# Mutating an antibody against an Actinomycetota metal-binding domain protein

The surface covered by this antibody Fv combined exposed strands with a neighbouring helical stretch, mixing hydrophobic and charged side chains. It belonged to an Actinomycetota protein containing a mycothiol-dependent maleylpyruvate isomerase metal-binding domain. All structures and binding outcomes here were predicted, not measured.

Target: MDAYAELIAVAAGGRFRAPDGDGWTAEQIVAHVARNHEELITVTEAVLAGDEVRYDNRDSIDVRELNRYAASYGGLRGLADRVAETVTVLRDLASRLAERGNTLVPVRIQDGDDVLVDQPLPWGKLLELEEEVDVPRRLEQLEALRSG

Starting antibody: VH: QVQLTESGPGLVAPSQSLSITCTVSGFSLTRSLIHWVRQPPGKGLEWLVVILSKKFIDYNSALKSRLSISKDNSKSQVFLKMNSLQTDDTAMYYCARDSSMAYWGQGTTLTVSS VL: DIELTQSPATLSVTPGDSVSLSCRASQSVKSYLHWYQQKSHESPRLLIKYATELESGIPSRFSGSGSGTDFTLSINSVETEDFGMYFCQQAYEFPLTFGGGTKLEIK

Computed backbone of the complex, before any changes:
């Protein structure tokens, strides 16, 4: 089972406790994944069109935006459905990249105030990181909050 | 507090393989860019490789055929292997973190000599 | 690979002088250019990131300027602890590359 399928299943079927301190709630974790896909889709469409574009993860880590986004999708179940929808769109777009996957896109990735990446990356490589690195991390965070 | 520490064999014969380790603490290795950079005695800095993930690795063009890199997130360790060592591979080997390399280890010396 | 050419190779100055070190890239790296200081028997130390941003904890007498292919590190009123090697490094595209360095020495 790939990391998306597992994250979707856990989000749809699980019960979750509140996070420690200023950690994210289960809704915020799943909202982050879906909201980040919105940005990844937008940037990938621009790359396919040959348009100049940048990627920034700030909206997908901003708690105010995550709360607004979660509310617009009706909470955790609707967010899980949105992850399923956006991953389908994103995989279709990624399959069309071919040589455009080598396009250098300015990438800025933060974790809180810590800037982890701030340089151009080949866009296809950035997309691979979502499934390889970010989604498994968010699944671990979600599982850590699981109460049943 | 962020720390990086290199360790390696010190002295190796020509044609042998090098294996050196960067051990990190104070941050999660899982999402961090880790670079290897070397410096021959009295010379400048040479970037060798970066790793972010199993699928995100990029090597120095001239050395690519002799280098491999991996990491073990559970041990907080990054491993650099270099094959077919030559005497001009004698250098200080550093690991460093981030796009702008804000954090460096103290380095480990490799001498390649018969 | 993007080549970085630093000049001069050696710069001899008296403490209190103001100096400029040059780094020229073989193609545009936009603002993805970093500056490092290295003293004898020490690891490199990040001074300036992204051409112009002073790293936290670095004295304000250090500054960076430039974009594209031509970059300058400036030291306003050199102090005795500033003597050593200075390297530029581009982070625009892989493979990442360093310049050959400028030695800042007394006199």
């Amino acid at each position: 089972m790939d990391a998306y399928a597992e994250l979707i299943a856990v989000a749809a079927g699980g019960r979750f406790r509140a996070p420690d301190g200023d950690g994210w709630t289960a809704e915020q974790i799943v909202a982050h994944v879906a909201r980040n896909h919105e940005e990844l889709i937008t940037v990938t469409e621009a790359v396919l069109a040959g348009d100049e574009v940048r990627y920034d993860n700030r909206d997908s880590i901003d708690v105010r935006e995550l709360n607004r986004y979660a509310a617009s999708y009706g909470g955790l179940r609707g967010l899980a459905d949105r992850v399923a929808e956006t991953v389908t769109v994103l995989r279709d777009l990624a399959s069309r990249l071919a040589e455009r996957g080598n396009t250098l896109v300015p990438v800025r990735i933060q974790d809180g105030d810590d800037v982890l990446v701030d340089q151009p990356l080949p866009w296809g490589k950035l997309l691979e990181l979502e499934e390889e690195v970010d989604v498994p991390r968010r699944l671990e965070q979600l599982e850590a909050l699981r109460s049943g | 507090q962020v720390q990086l520490t290199e360790s390696g064999p010190g002295l190796v014969a020509p044609s042998q393989s090098l294996s050196i380790t960067c051990t990190v603490s104070g941050f999660s290795l899982t999402r961090s860019l880790i670079h290897w950079v070397r410096q021959p005695p009295g010379k400048g800095l040479e970037w060798l490789v970066v790793i972010l993930s199993k699928k995100f690795i990029d090597y120095n063009s001239a050395l690519k055929s002799r280098l491999s890199i991996s990491k073990d997130n559970s041990k907080s360790q990054v491993f650099l292997k270099m094959n077919s060592l030559q005497t001009d591979d004698t250098a200080m080997y550093y690991c460093a973190r981030d796009s702008s390399m804000a954090y460096w280890g103290q380095g480990t010396t490799l001498t390649v000599s018969s | 690979d993007i080549e970085l050419t630093q000049s001069p190779a050696t710069l001899s100055v008296t403490p209190g002088d103001s100096v400029s070190l040059s780094c020229r890239a073989s193609q545009s790296v936009k603002s993805y250019l970093h500056w490092y200081q290295q003293k004898s028997h020490e690891s490199p130390r990040l001074l300036i990131k992204y051409a112009t941003e002073l790293e936290s904890g670095i004295p304000s007498r250090f500054s960076g300027s430039g974009s594209g292919t031509d970059f300058t590190l400036s030291i306003n009123s050199v102090e005795t602890e500033d003597f050593g090697m200075y390297f530029c490094q581009q982070a625009y595209e892989f493979p990442l590359t360093f310049g050959g360095g400028t030695k800042l020495e007394i006199k």

Residues were numbered sequentially along each chain, without an antibody numbering scheme.

## Heavy-chain Lys55Asn / light-chain Tyr92Val

In the starting design, heavy-chain Lys55 hydrogen-bonded through its backbone to target Glu132, while light-chain Tyr92 rested against target Leu104 and Pro120. Predicted affinity decreased sharply. Asn55 still bonded to Glu132, but Val92 hardly reached its neighbours, suggesting that lost aromatic packing was costly.

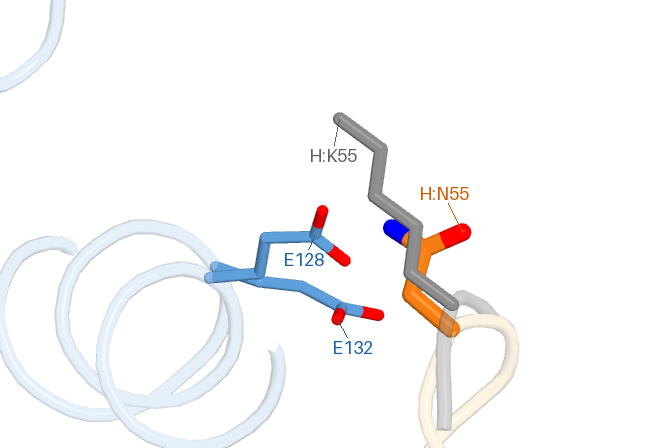
Heavy-chain Lys55Asn near target Glu128 and Glu132, with the old side chain gray, the new orange and the target blue. In every panel, a dashed line is a polar contact in that particular model; the description keeps to bonds found in a majority of the models.

## Heavy-chain Leu33Arg / light-chain Ala91Asn

Heavy-chain Leu33 grazed target Leu116, Val117 and Gln119; light-chain Ala91 brushed target Gln119 and Pro120. The modelled interface deteriorated badly. No reliable pose emerged, though a long, charged arginine may have suited those hydrophobic neighbours poorly.

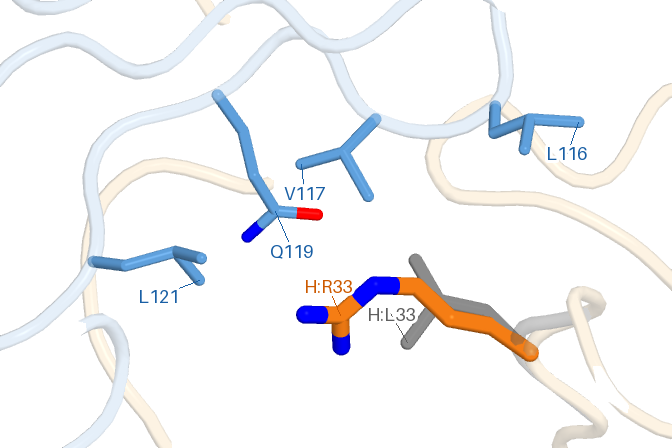
Heavy-chain Leu33Arg, overlaid on the earlier pose, near target Leu116, Val117 and Gln119.

## Light-chain Tyr32Leu/Tyr50Arg

Light-chain Tyr32 lay against target Gln119 and Pro120, and light-chain Tyr50 packed against target Asp118 and hydrogen-bonded to its backbone. Replacing both was predicted to weaken binding greatly. The mutant could not be placed with confidence, perhaps because the rings had helped seat the antibody.

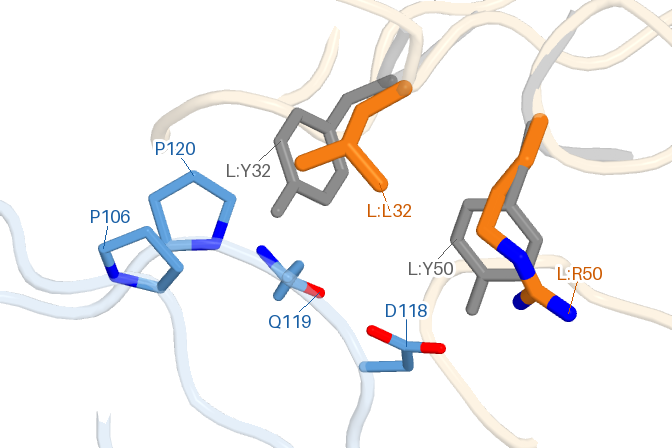
Light-chain Tyr32Leu/Tyr50Arg, overlaid on the earlier pose, beside target Asp118, Gln119 and Pro120.

## Heavy-chain Arg31Asn/Asp98Asn

Heavy-chain Arg31 formed a salt bridge with target Asp111 and touched Leu116, but sat near the target's positive Arg137 and Arg138. Heavy-chain Asp98 only skimmed Leu116. Predicted affinity increased, and this mutant became the current lead.

Both asparagines packed against Leu116, Asn98 hydrogen-bonded to the backbone of target Val115, and heavy-chain Ser99 gained contact with target Val117. Reduced repulsion and closer strand contact plausibly outweighed the lost salt bridge, though neither mutation was tested alone.

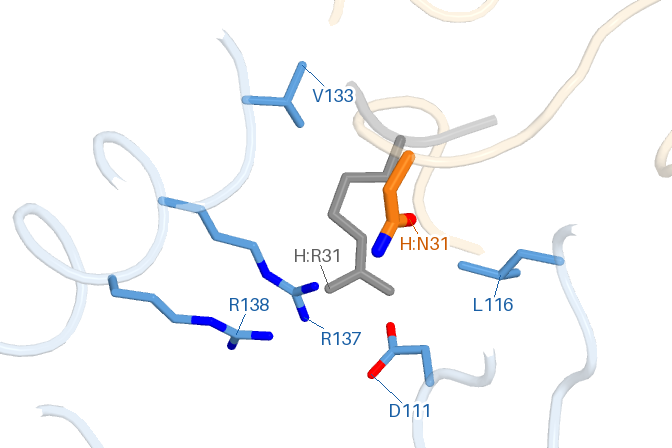
Heavy-chain Arg31Asn among target Asp111, Leu116, Arg137 and Arg138.

## Heavy-chain Ser53Lys / light-chain Leu96His

Heavy-chain Ser53 hydrogen-bonded to target Glu132, and light-chain Leu96 scarcely met target Gln119. The modelled interaction got weaker. His96 bonded to Gln119, Lys53 leaned on target Leu129 and Val133, and heavy-chain Lys55 gained a salt bridge to Glu132. However, Glu132 lost its bonds to the serine and the backbones of heavy-chain Lys54 and Lys55, which probably mattered more.

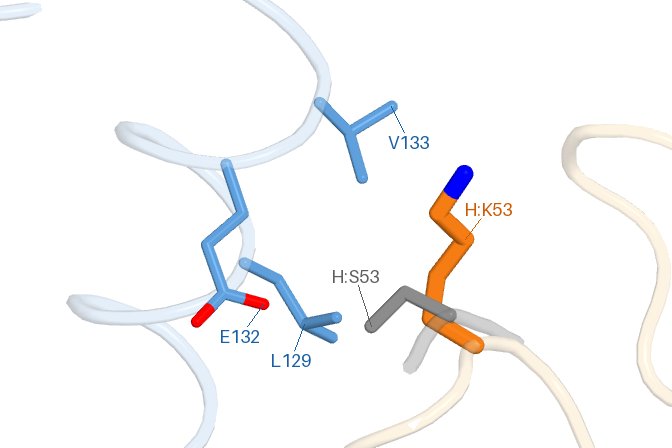
Heavy-chain Ser53Lys beside target Leu129, Glu132 and Val133.

## Heavy-chain Phe56Trp/Arg97Phe

Heavy-chain Phe56 nestled against target Leu121, Lys125 and Leu129, while heavy-chain Arg97 formed a salt bridge with target Asp114. This pair was expected to reduce affinity substantially. Trp56 kept the packing and bonded to the Lys125 backbone, but Phe97 found no lasting partner. The missing salt bridge may have contributed, along with lost heavy-chain contacts from Asn31 to target Leu116 and from Ser53 and Lys54 to target Glu132.

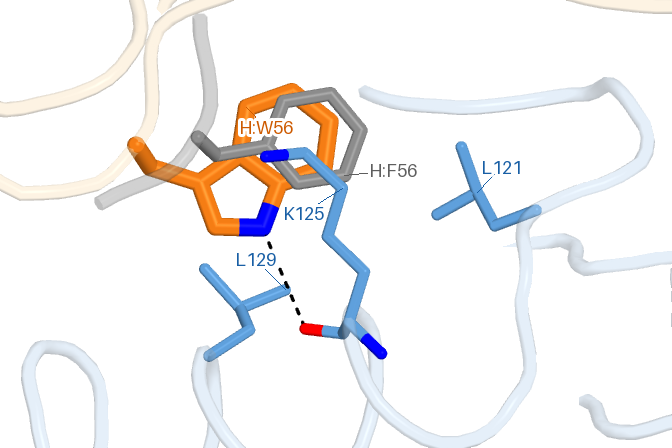
Heavy-chain Phe56Trp against target Leu121, Lys125 and Leu129.

## Heavy-chain Asn31Arg/Ser99Leu

Heavy-chain Asn31 touched target Leu116; heavy-chain Ser99 hydrogen-bonded to target Gln119 and the Asp118 backbone. Predicted affinity decreased steeply, leaving no dependable pose. Since the starting design had accommodated Arg31, suspicion leaned toward Leu99, which was bulkier than serine and lacked its hydroxyl.

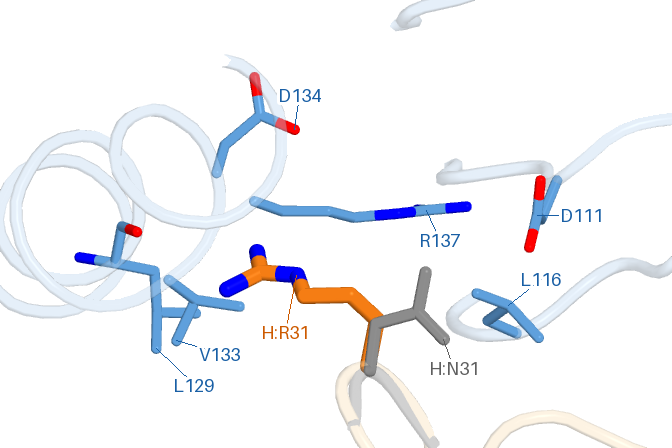
Heavy-chain Asn31Arg, overlaid on the earlier pose, near target Asp111, Leu116 and Arg137.

## Heavy-chain Ser53His / light-chain Tyr32Leu

Heavy-chain Ser53 supplied a hydrogen bond to target Glu132, and light-chain Tyr32 covered target Gln119 and Pro120. The modelled interaction got much weaker. The pose was too uncertain to explain why, although both the helix and strand contacts may have suffered.

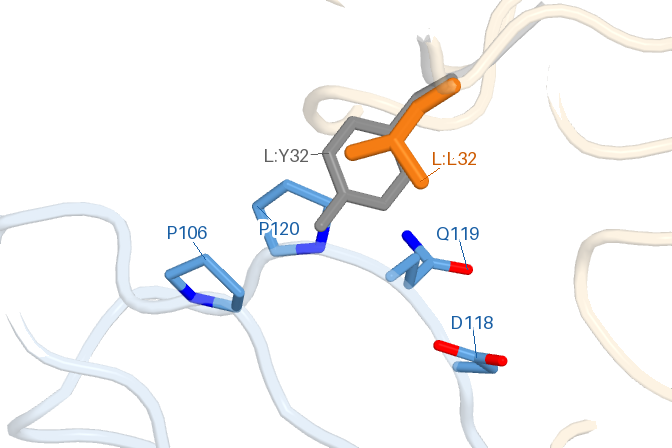
Light-chain Tyr32Leu, overlaid on the earlier pose, near target Gln119 and Pro120.

## Heavy-chain Lys55Ser/Ser100Ala

Heavy-chain Lys55 met target Glu132 through packing and a backbone bond, whereas heavy-chain Ser100 had no consistent target contact. Predicted affinity was essentially unchanged, so the current lead stayed. Ser55 bonded to Glu132 through both side chain and backbone, and to target Lys125 through its backbone. Heavy-chain Ser99 gained a backbone-to-backbone bond with target Leu116. These extra bonds brought no evident benefit.

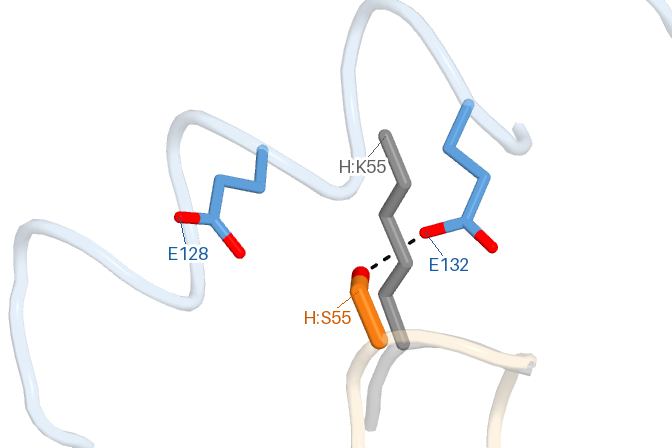
Heavy-chain Lys55Ser near target Glu128 and Glu132.

## Heavy-chain Arg97Tyr/Asn98Leu

Heavy-chain Arg97 paired with target Asp114, while heavy-chain Asn98 bonded to the target's Val115 backbone and touched Leu116. The modelled interface deteriorated. Leu98 still packed against Leu116, but Tyr97 merely brushed it and heavy-chain Asn31 lost its contact there. Hydrophobic bulk apparently could not replace the polar links.

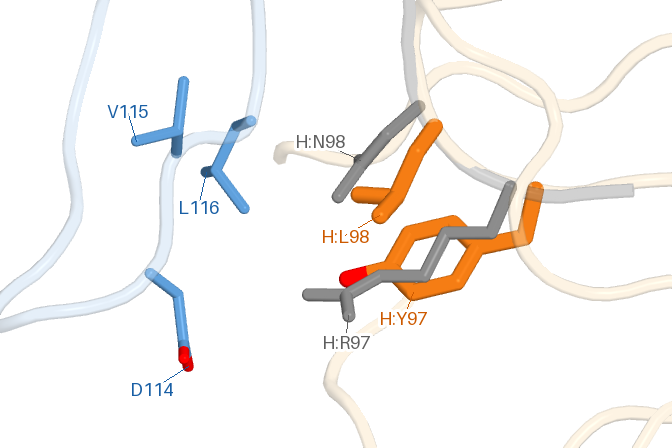
Heavy-chain Arg97Tyr/Asn98Leu along target Asp114, Val115 and Leu116.

## Heavy-chain Lys55Ser / light-chain Ala91Ile

Heavy-chain Lys55 contacted target Glu132, and light-chain Ala91 only just reached target Gln119 and Pro120. The combination was predicted to strengthen binding and became the current lead, retaining heavy-chain Arg31Asn/Asp98Asn.

Ser55 again bonded to target Lys125 and Glu132, and heavy-chain Ser99 to the target's Leu116 backbone. Ile91 packed against Gln119 and bonded to it through its own backbone. Because Lys55Ser had made little difference alongside Ser100Ala, better filling by isoleucine was the likelier cause, though the mutations may have cooperated.

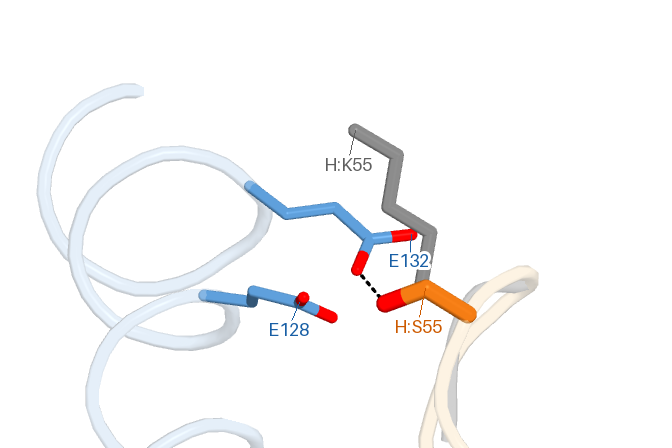
Heavy-chain Lys55Ser beside target Glu128 and Glu132.

## Heavy-chain Ser55Asp / light-chain Tyr32Phe

Heavy-chain Ser55 hydrogen-bonded to target Lys125 and Glu132; light-chain Tyr32 sat against target Gln119 and Pro120. These mutations were expected to reduce affinity severely. No trustworthy pose remained. Aspartate may have been repelled by Glu132, but the missing tyrosine hydroxyl could also have mattered.

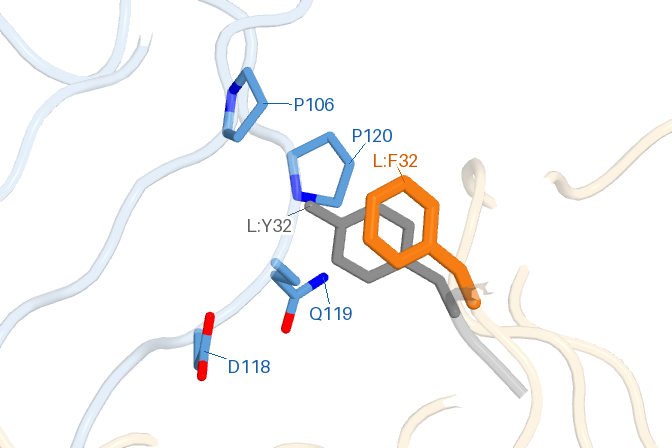
Light-chain Tyr32Phe, overlaid on the earlier pose, beside target Gln119 and Pro120.

## Light-chain Tyr32Asn/Tyr50Phe

These light-chain tyrosines spanned target Asp118 to Pro120, with Tyr50 bonding to the Asp118 backbone. The modelled interaction got far weaker. Asn32 touched only Pro120, and Phe50 kept its packing without the hydrogen bond. The backbone bonds from heavy-chain Ser99 to target Leu116 and light-chain Ile91 to target Gln119 also vanished, suggesting a wider loosening along the strand.

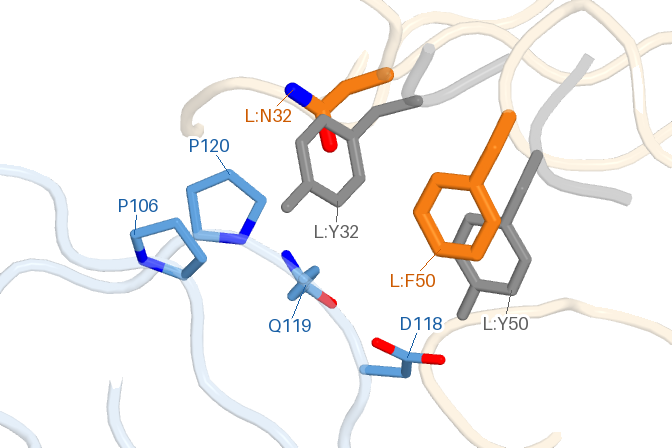
Light-chain Tyr32Asn/Tyr50Phe near target Asp118, Gln119 and Pro120.

## Light-chain Glu93Trp/Phe94Leu

Light-chain Glu93 grazed target Leu104, and light-chain Phe94 pressed against target Leu121. Predicted affinity decreased greatly. Trp93 gained packing with Leu104, but Leu94 left Leu121 and only skimmed target Gln119. The new contact seemingly failed to compensate for the old.

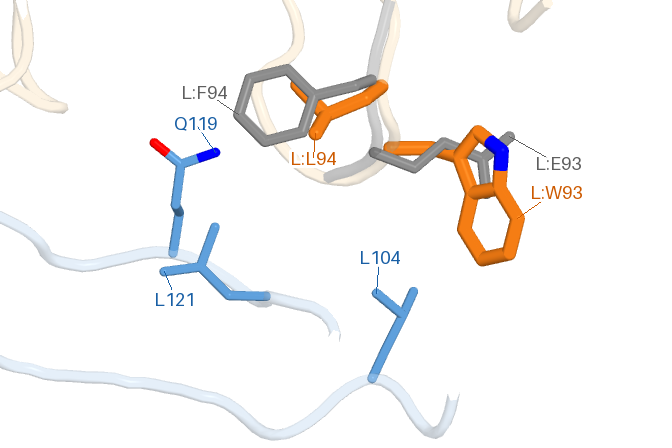
Light-chain Glu93Trp/Phe94Leu among target Leu104, Gln119 and Leu121.

## Heavy-chain Arg31Asn/Lys55Ser/Asp98Asn / light-chain Ala91Ile

The best design carried these four mutations. Its interface was confidently modelled, and its predicted affinity exceeded that of the start.

Final antibody: VH: QVQLTESGPGLVAPSQSLSITCTVSGFSLTNSLIHWVRQPPGKGLEWLVVILSKSFIDYNSALKSRLSISKDNSKSQVFLKMNSLQTDDTAMYYCARNSSMAYWGQGTTLTVSS VL: DIELTQSPATLSVTPGDSVSLSCRASQSVKSYLHWYQQKSHESPRLLIKYATELESGIPSRFSGSGSGTDFTLSINSVETEDFGMYFCQQIYEFPLTFGGGTKLEIK

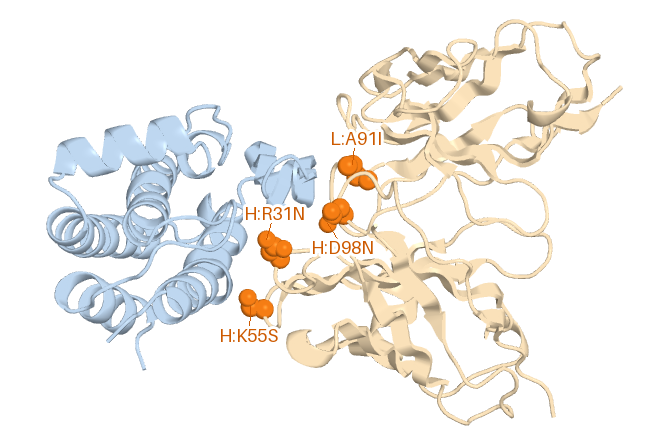
The final complex, with the target pale blue, the antibody pale orange and side chains that differ from the start as orange spheres.

## What the predictions favored

Along the target's Asp114 to Leu121 strand, the predictions favored polar heavy-chain partners: positive Arg97 opposite Asp114, neutral asparagines at 31 and 98 beside Leu116, and small, hydrogen-bonding Ser99. On the light chain, they favored isoleucine at 91, tyrosines at 32 and 50, and aromatic rings at 92 and 94, together covering target Leu104 and Asp118 to Leu121.

At the helix, they favored heavy-chain Leu52 and Phe56 against target Leu129, with heavy-chain residues 53 to 55 offering backbone and serine hydrogen bonds to target Glu132.

Since mutations came in pairs, individual preferences remained inferences. Still, the predictions argued against shrinking the light-chain aromatics, removing the hydroxyls of light-chain Tyr32 and Tyr50, enlarging heavy-chain Ser53 or Ser99, giving up the Asp114 salt bridge, or placing like charges near target Glu132 or Arg137.